Interviewer: How does a binder cover a helical surface where greasy side chains lie among charged and polar ones? That is the problem posed by our target, a secreted protein from Alphaproteobacteria.

The target sequence: MQNLNNVAAERLQKVVPAAEAQIDGALIAVSSLMAEVVTARRDTAGVPAAKGHATIRRIAEAQLALVGVSGDILRVHGDLADIGRETSGLDLHECPAVAEAGPAKIALVS

The starting 72-residue minibinder: SIAALIRTQAQYLIAQIDANAGNPAVRRLKRPAERVLRRIEARGDDDDDLEENYELQAEVAKLAVEVDKALN

Co-folded model of the target and the binder:
């Protein structure tokens, strides 16, 4: 039991930040796509823009979805940190998400 | 930076709102959009408040959805 928990904790310490970094990278990438699309539309003279808004809406909906996923994973990270403290015997008035969350907030880790 | 990307998006939305100010549903979005842009500009390019960055990304994305709904 304890050996399994230690192996699982070590794997989760790597997998959770990697997942957070990939999700943050996807959000940055989609926001970069949005910035490129809106810049291109701004710089294109004489375009009646009504139909281009559907594309912008789809990108915006992707941004909203990724923010939601990022928040869900942050909550999972906190849950796993709480479980680790409860099962590992790390009884040092644990600051939430300090060791397992890394030194920076998760959206900025990537 | 994320702040710069969000600012570009918000500035575009405000320009589209102004260009379509004859539509009352679009015109109503200007004050909310300006408030969000002021929050973005008050932060500058500093990305150290991750929770605020998430909130601003969501707010700007919600405005983009609302502008599209008002135009279509």
């Amino acid at each position: 039991m304890q050996n399994l928990n230690n192996v699982a904790a070590e794997r989760l310490q790597k997998v959770v930040p990697a997942a957070e970094a990939q999700i943050d990278g996807a959000l940055i990438a989609v926001s970069s796509l949005m910035a490129e699309v809106v810049t291109a539309r701004r710089d294109t003279a004489g375009v009646p823009a009504a139909k281009g808004h559907a594309t912008i809406r789809r990108i915006a909906e992707a941004q909203l979805a990724l923010v939601g996923v990022s928040g869900d994973i942050l909550r999972v990270h906190g849950d796993l940190a709480d479980i680790g403290r409860e099962t590992s015997g790390l009884d040092l008035h644990e600051c939430p998400a300090v060791a397992e969350a890394g030194p920076a907030k998760i959206a900025l880790v990537s | 930076s994320i702040a710069a990307l969000i600012r570009t998006q918000a500035q575009y939305l405000i320009a589209q709102i102004d260009a379509n100010a004859g539509n009352p549903a679009v015109r109503r979005l200007k004050r909310p959009a300006e408030r969000v842009l002021r929050r973005i500009e008050a932060r500058g390019d500093d990305d150290d408040d991750l929770e605020e960055n998430y909130e601003l990304q969501a707010e700007v994305a919600k405005l983009a959805v609302e502008v599209d709904k008002a135009l279509n």

Designer: It has to bury the nonpolar patches without stranding polar groups, here using its first and third helices. Every structure is modelled, so each effect on binding is a prediction, not a measurement.

Interviewer: With Ala58Glu and Asn72Leu, does the binder hold on as well as before?

Designer: No, it is predicted to hold less well. Ala58, in helix 3, rests against target Val67, while the terminal Asn72 grazes target His53. The variant has no reliable pose, and neither edit can be singled out.

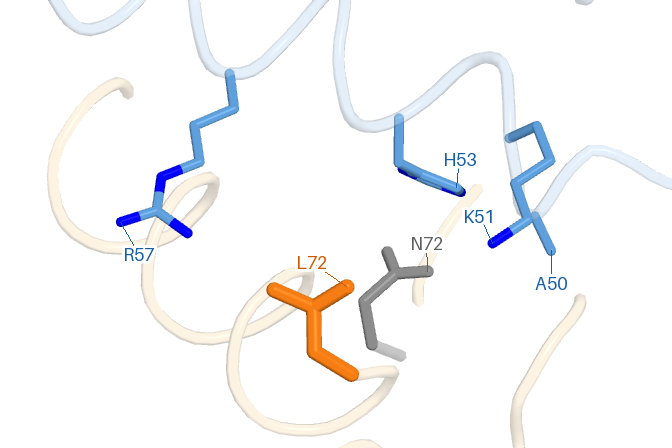
Asn72Leu on the earlier pose near target Ala50, Lys51, His53 and Arg57, with the old side chain gray, the new orange and target residues blue. Throughout, dashed lines are the polar contacts of just the one model drawn; a bond that most other predictions lack is treated as absent in the text.

Interviewer: Would you expect Val65Phe to loosen the hold?

Designer: Yes, the modelled hold loosens. Val65, in helix 3, lies against target Arg57. A rigid ring may be too bulky there, though no dependable pose confirms it.

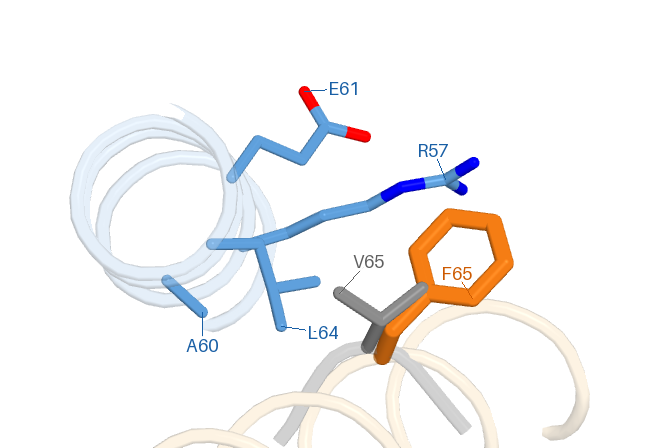
Val65Phe on the earlier pose, with target Arg57, Ala60, Glu61 and Leu64.

Interviewer: Does Lys62Val with Asp68Ala weaken or strengthen the grip?

Designer: It weakens the predicted grip. On helix 3, Lys62 touches target Leu64, and Asp68 meets target His53 and forms a salt bridge with target Arg57. Alanine cannot pair charges, but the edits come together and the new contacts are uncertain.

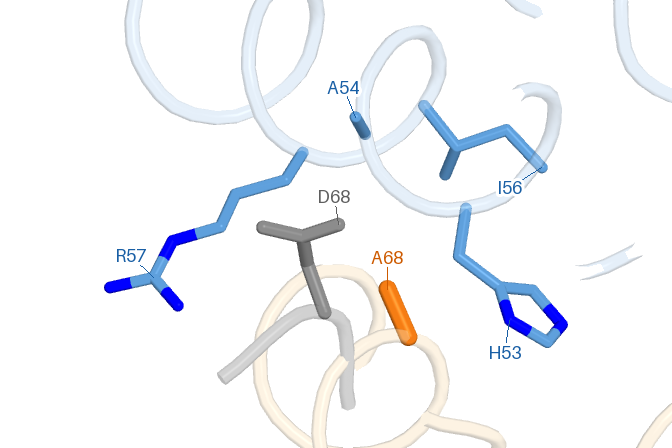
Asp68Ala with target His53, Ala54, Ile56 and Arg57.

Interviewer: If we swap in Leu5Asp, does the binder hold on any differently?

Designer: Yes, it is predicted to hold better, and this becomes the working design. Leu5, in helix 1, lies against target Ser31 and Ser32. Aspartate hydrogen-bonds to the target's Ser31 and Ser32 backbone and touches its Ala35, so a small polar group seems to suit these serines. Binder Gln57 also gains a hydrogen bond to the backbone of target Leu27.

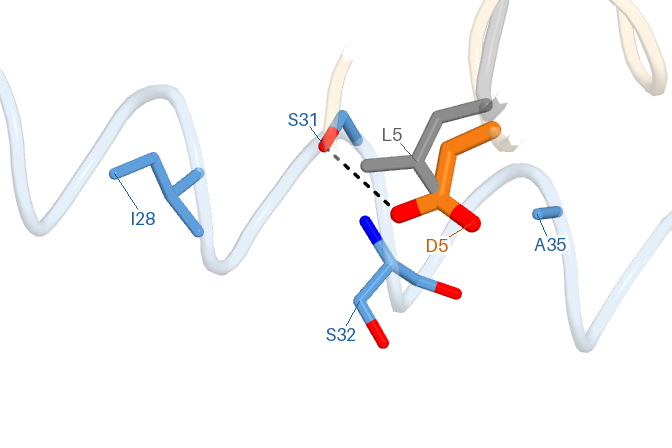
Leu5Asp with target Ile28, Ser31, Ser32 and Ala35.

Interviewer: Does Tyr12Met make the working design stickier?

Designer: No, far less sticky in the prediction. Tyr12, in helix 1, nestles among target Val38, Arg41 and Ile56 and hydrogen-bonds to that arginine. Methionine has neither ring nor hydroxyl, which may be why no convincing pose emerges.

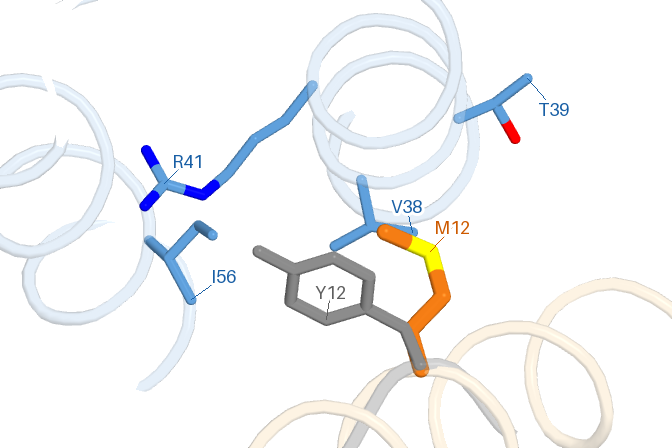
Tyr12Met on the earlier pose, with target Val38, Thr39, Arg41 and Ile56.

Interviewer: With Gln16Gly and Leu50Pro, does it still hold as well?

Designer: No, the computed hold is much poorer, with no settled pose. Gln16 has no steady target contact and Leu50 only brushes target Asp24, so contacts explain little. Glycine and proline may instead destabilize helices 1 and 3.

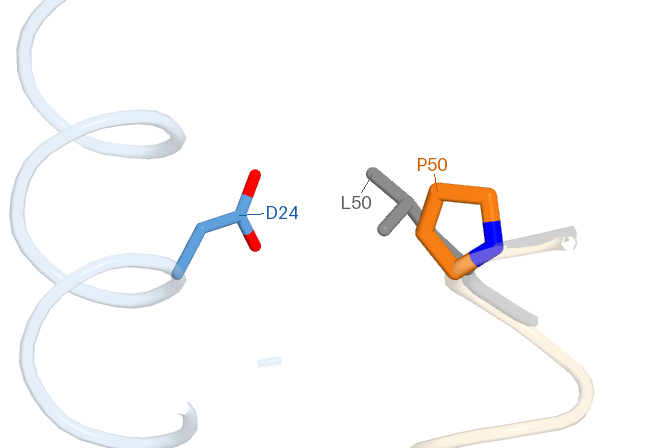
Leu50Pro on the earlier pose, beside target Asp24.

Interviewer: Would you expect Tyr12Glu with Asp68Gln to loosen the hold?

Designer: Yes, the predicted hold loosens greatly, and the binder's placement is uncertain. The pair removes the ring beside target Val38 and the charge facing target Arg57. Glutamate could in principle pair with target Arg41, but nothing suggests that compensates.

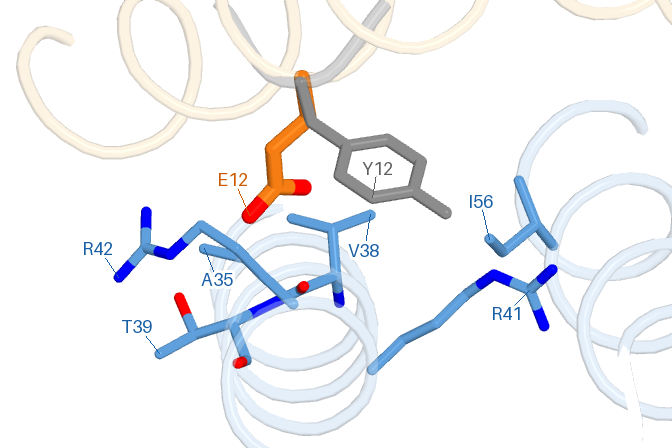
Tyr12Glu on the earlier pose, with target Val38, Arg41, Arg42 and Ile56.

Interviewer: Do Asp5Arg and Lys62Ile weaken or strengthen the grip?

Designer: They sharply weaken the modelled grip, leaving no trustworthy pose. Long, positive arginine may not fit where Asp5 meets the target's serines. Lys62 only skims target Leu64 in the working design, but its replacement could contribute too.

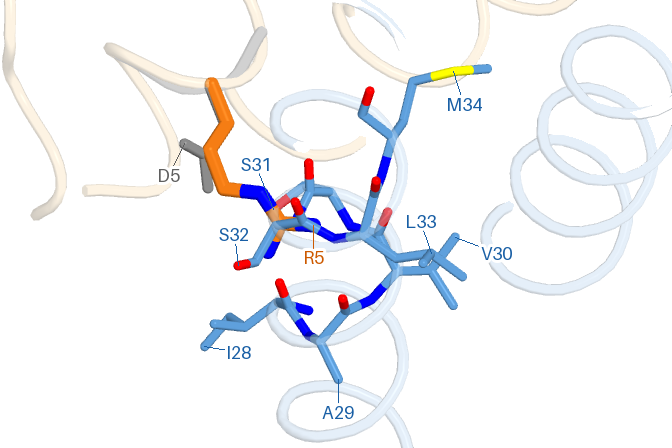
Asp5Arg on the earlier pose, with target Ile28 through Met34.

Interviewer: If we swap in Gln9Tyr, does the hold change?

Designer: Yes, it is predicted to be far weaker. Gln9, in helix 1, lies against target Met34 and hydrogen-bonds to target Gln63. Tyrosine gives no clear pose; its ring probably cannot reproduce the slender amide's fit.

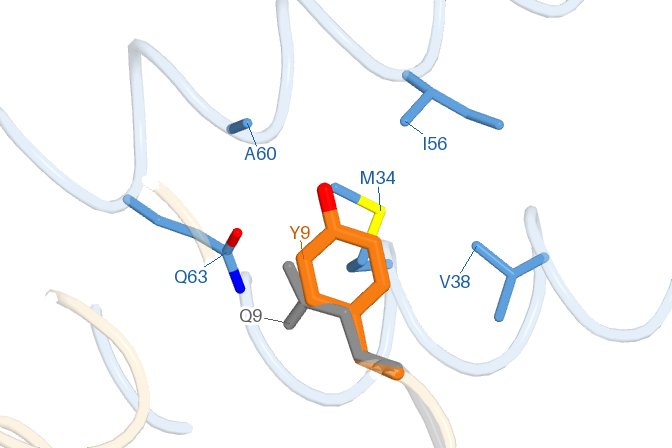
Gln9Tyr on the earlier pose, with target Met34, Val38, Ile56, Ala60 and Gln63.

Interviewer: Do Asp5Met and Tyr12Gln make it stickier?

Designer: No, much less sticky by prediction, without a reliable pose. Methionine gives up the aspartate's hydrogen bonds to the target's serines, and glutamine lacks the ring that covers target Val38 and Ile56. Either loss could matter.

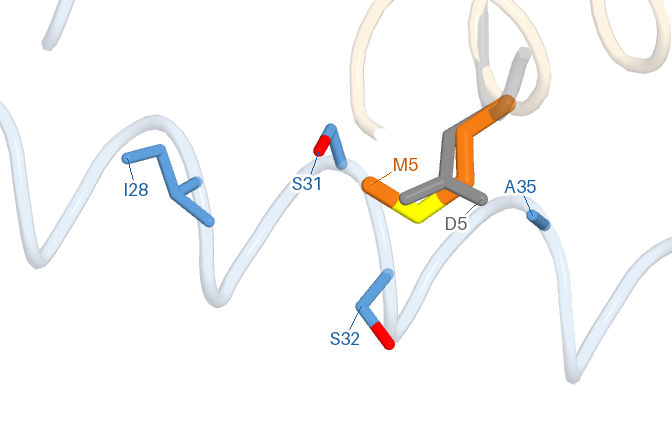
Asp5Met on the earlier pose, with target Ile28, Ser31, Ser32 and Ala35.

Interviewer: Does the Tyr54Phe variant still hold on as well?

Designer: Yes, and it is predicted to hold far better, so it becomes the working design. Tyr54, in helix 3, hydrogen-bonds to target Asp24 and touches target Leu27 and Val67. Phenylalanine loses that bond and sits against target Asp24, Leu27 and Ile28. Dropping the hydroxyl may let the ring settle onto the nonpolar patch. Meanwhile binder Asp5 loses its hydrogen bonds to the serines, and binder Gln57 moves its bond to target Gln63.

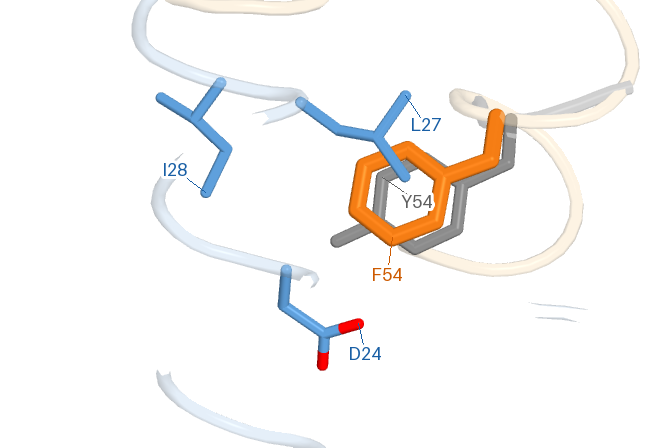
Tyr54Phe, the old binder laid onto the new pose, with target Asp24, Leu27 and Ile28.

Interviewer: Would you expect Val65Ile to loosen the hold?

Designer: No, the computed hold is about unchanged. Val65 now touches target Ala60, and isoleucine also reaches target Glu61 and Leu64. The added contact brings no clear benefit, so valine stays.

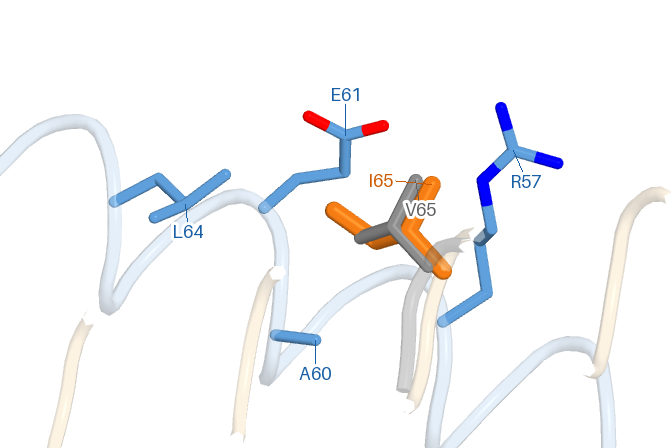
Val65Ile with target Arg57, Ala60, Glu61 and Leu64.

Interviewer: Do Thr8Asn and Lys69Thr weaken or strengthen the grip?

Designer: They weaken the predicted grip severely, and the pose is unresolved. Thr8, in helix 1, rests on target Ala35; Lys69, in helix 3, lies against target Arg57. Any relief from separating those positive charges is apparently outweighed, perhaps by lost packing or a less stable helix.

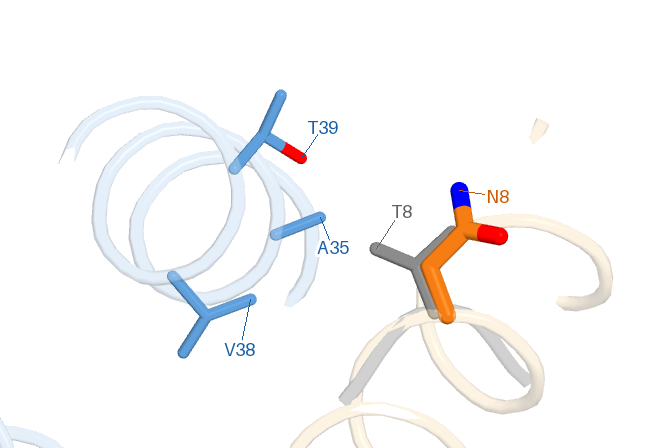
Thr8Asn on the earlier pose, with target Ala35, Val38 and Thr39.

Interviewer: If we swap in Ile6Asn and Glu51Tyr, does it hold any differently?

Designer: Not really; the prediction is about the same, and neither edit is kept. Position 6, in helix 1, loses a glancing touch on target Ser31. On helix 3, where Glu51 has no steady contact, tyrosine hydrogen-bonds to target Asp24 and meets target Leu74. Losses elsewhere, including binder Gln9's bond to target Gln63, may offset that.

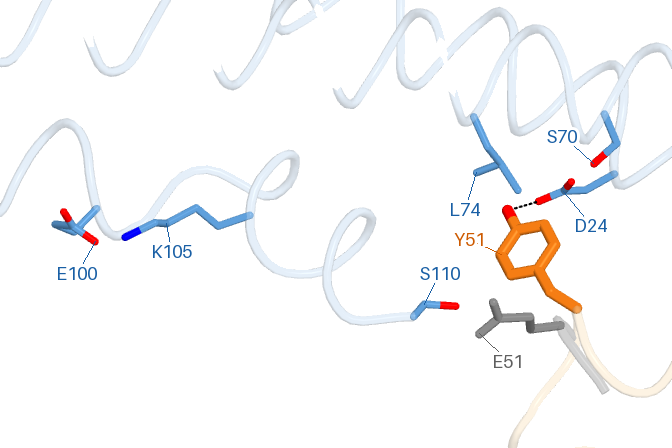
Glu51Tyr with target residues including Asp24, Ser70 and Leu74.

Interviewer: Does Phe54Gln make it stickier?

Designer: No, it is modelled as far less sticky, with no dependable pose. A flexible polar amide is probably a poor substitute for the ring against target Leu27 and Ile28.

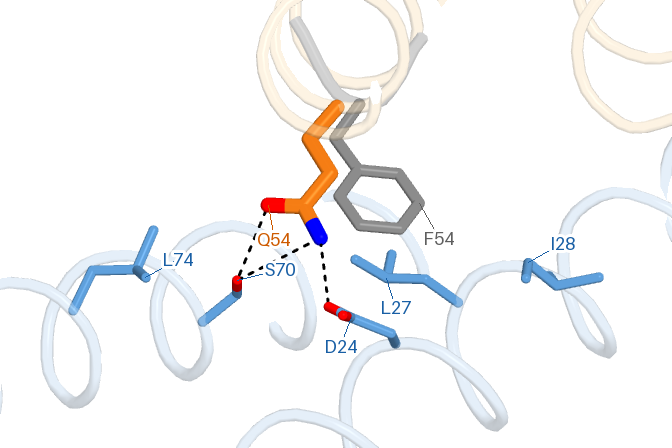
Phe54Gln with target Asp24, Leu27, Ile28, Ser70 and Leu74.

Interviewer: With Ala64Phe and Asp68Tyr, does it still hold as well?

Designer: Yes, and even better in the prediction, so both join the working design. Ala64, in helix 3, scarcely reaches target Ala60, whereas phenylalanine contacts target Met34 and Ile56. Tyr68 trades the salt bridge for packing against target His53, Ile56 and Arg57, and binder Gln9 gains hydrogen bonds to target Ser31. Broader burial may explain the gain, but neither ring can be credited alone.

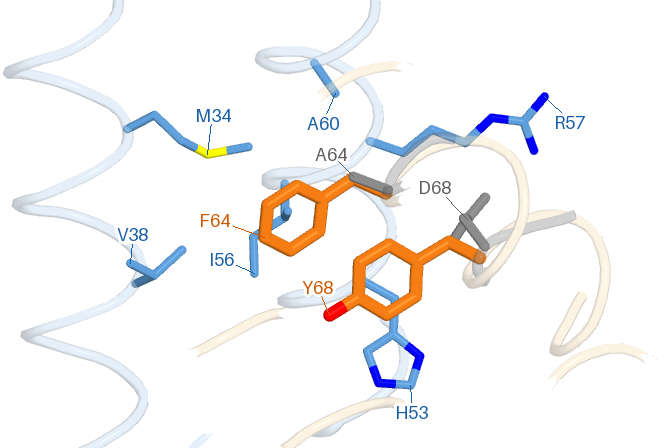
Asp68Tyr and Ala64Phe with target Met34, Val38, His53, Ile56, Arg57 and Ala60.

Interviewer: Would you expect Ala58Asp with Tyr68Asn to loosen the hold?

Designer: Yes, the expected hold is much looser, and no firm pose emerges. Aspartate brings a charge beside the target's nonpolar Val67, while asparagine removes the ring lying along target His53, Ile56 and Arg57. Both are plausible costs.

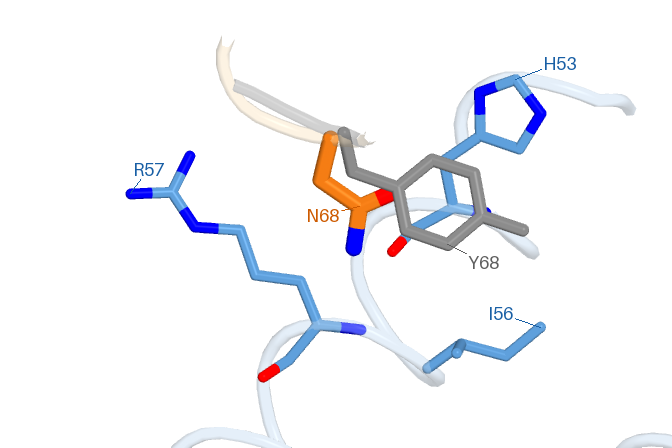
Tyr68Asn on the earlier pose, with target His53, Ile56 and Arg57.

Interviewer: Does Gln9Phe weaken or strengthen the grip?

Designer: It weakens the predicted grip, so glutamine stays. Phenylalanine still touches target Met34 but cannot hydrogen-bond to target Ser31 or Gln63. Together with the tyrosine trial, this suggests the position prefers an amide to a ring.

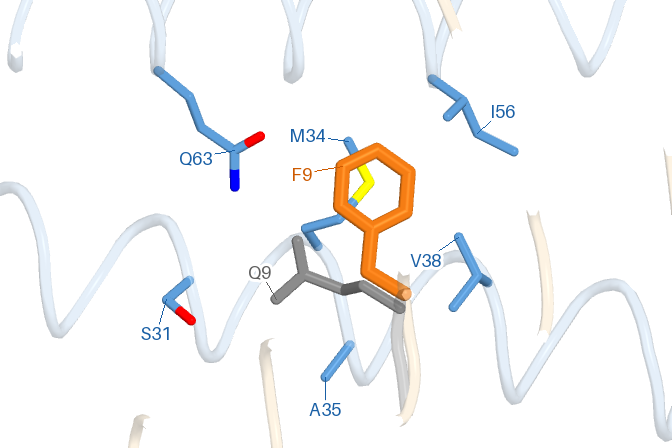
Gln9Phe with target Ser31, Met34, Ala35, Val38, Ile56 and Gln63.

Interviewer: Which design comes out best overall?

Designer: The one carrying Leu5Asp, Tyr54Phe, Ala64Phe and Asp68Tyr. It is predicted to bind far better than the start, with a confidently modelled interface.

Its sequence: SIAADIRTQAQYLIAQIDANAGNPAVRRLKRPAERVLRRIEARGDDDDDLEENFELQAEVAKLFVEVYKALN

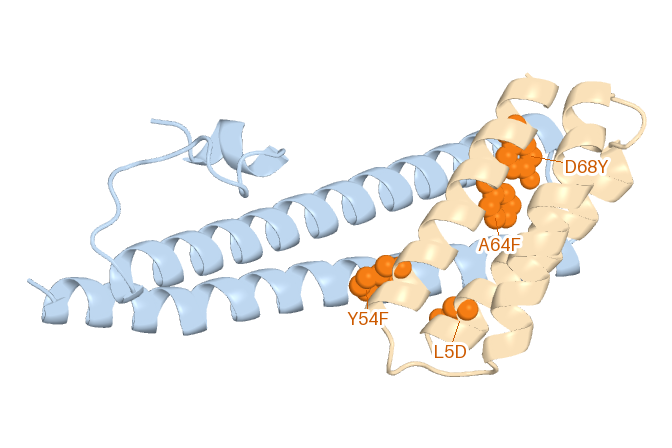
The final complex, target pale blue and binder pale orange, with side chains that differ from the start as orange spheres.

Interviewer: What does this target want from a binder?

Designer: On helix 1, the predictions favor a small polar aspartate at position 5 beside the target's serines, glutamine at 9 bonding to target Ser31 and Gln63, and tyrosine at 12 against target Val38, Arg41 and Ile56. On helix 3, they favor phenylalanine at 54 over target Leu27 and Ile28, and the aromatic pair at 64 and 68 around target Ile56. Valine or isoleucine serves at 65.

They disfavor rings at 9 and 65, glutamine at 54, and replacing Tyr12. Less certainly, because the evidence comes from paired edits, they argue against acids at 58, long side chains at 5, and glycine or proline within the helices.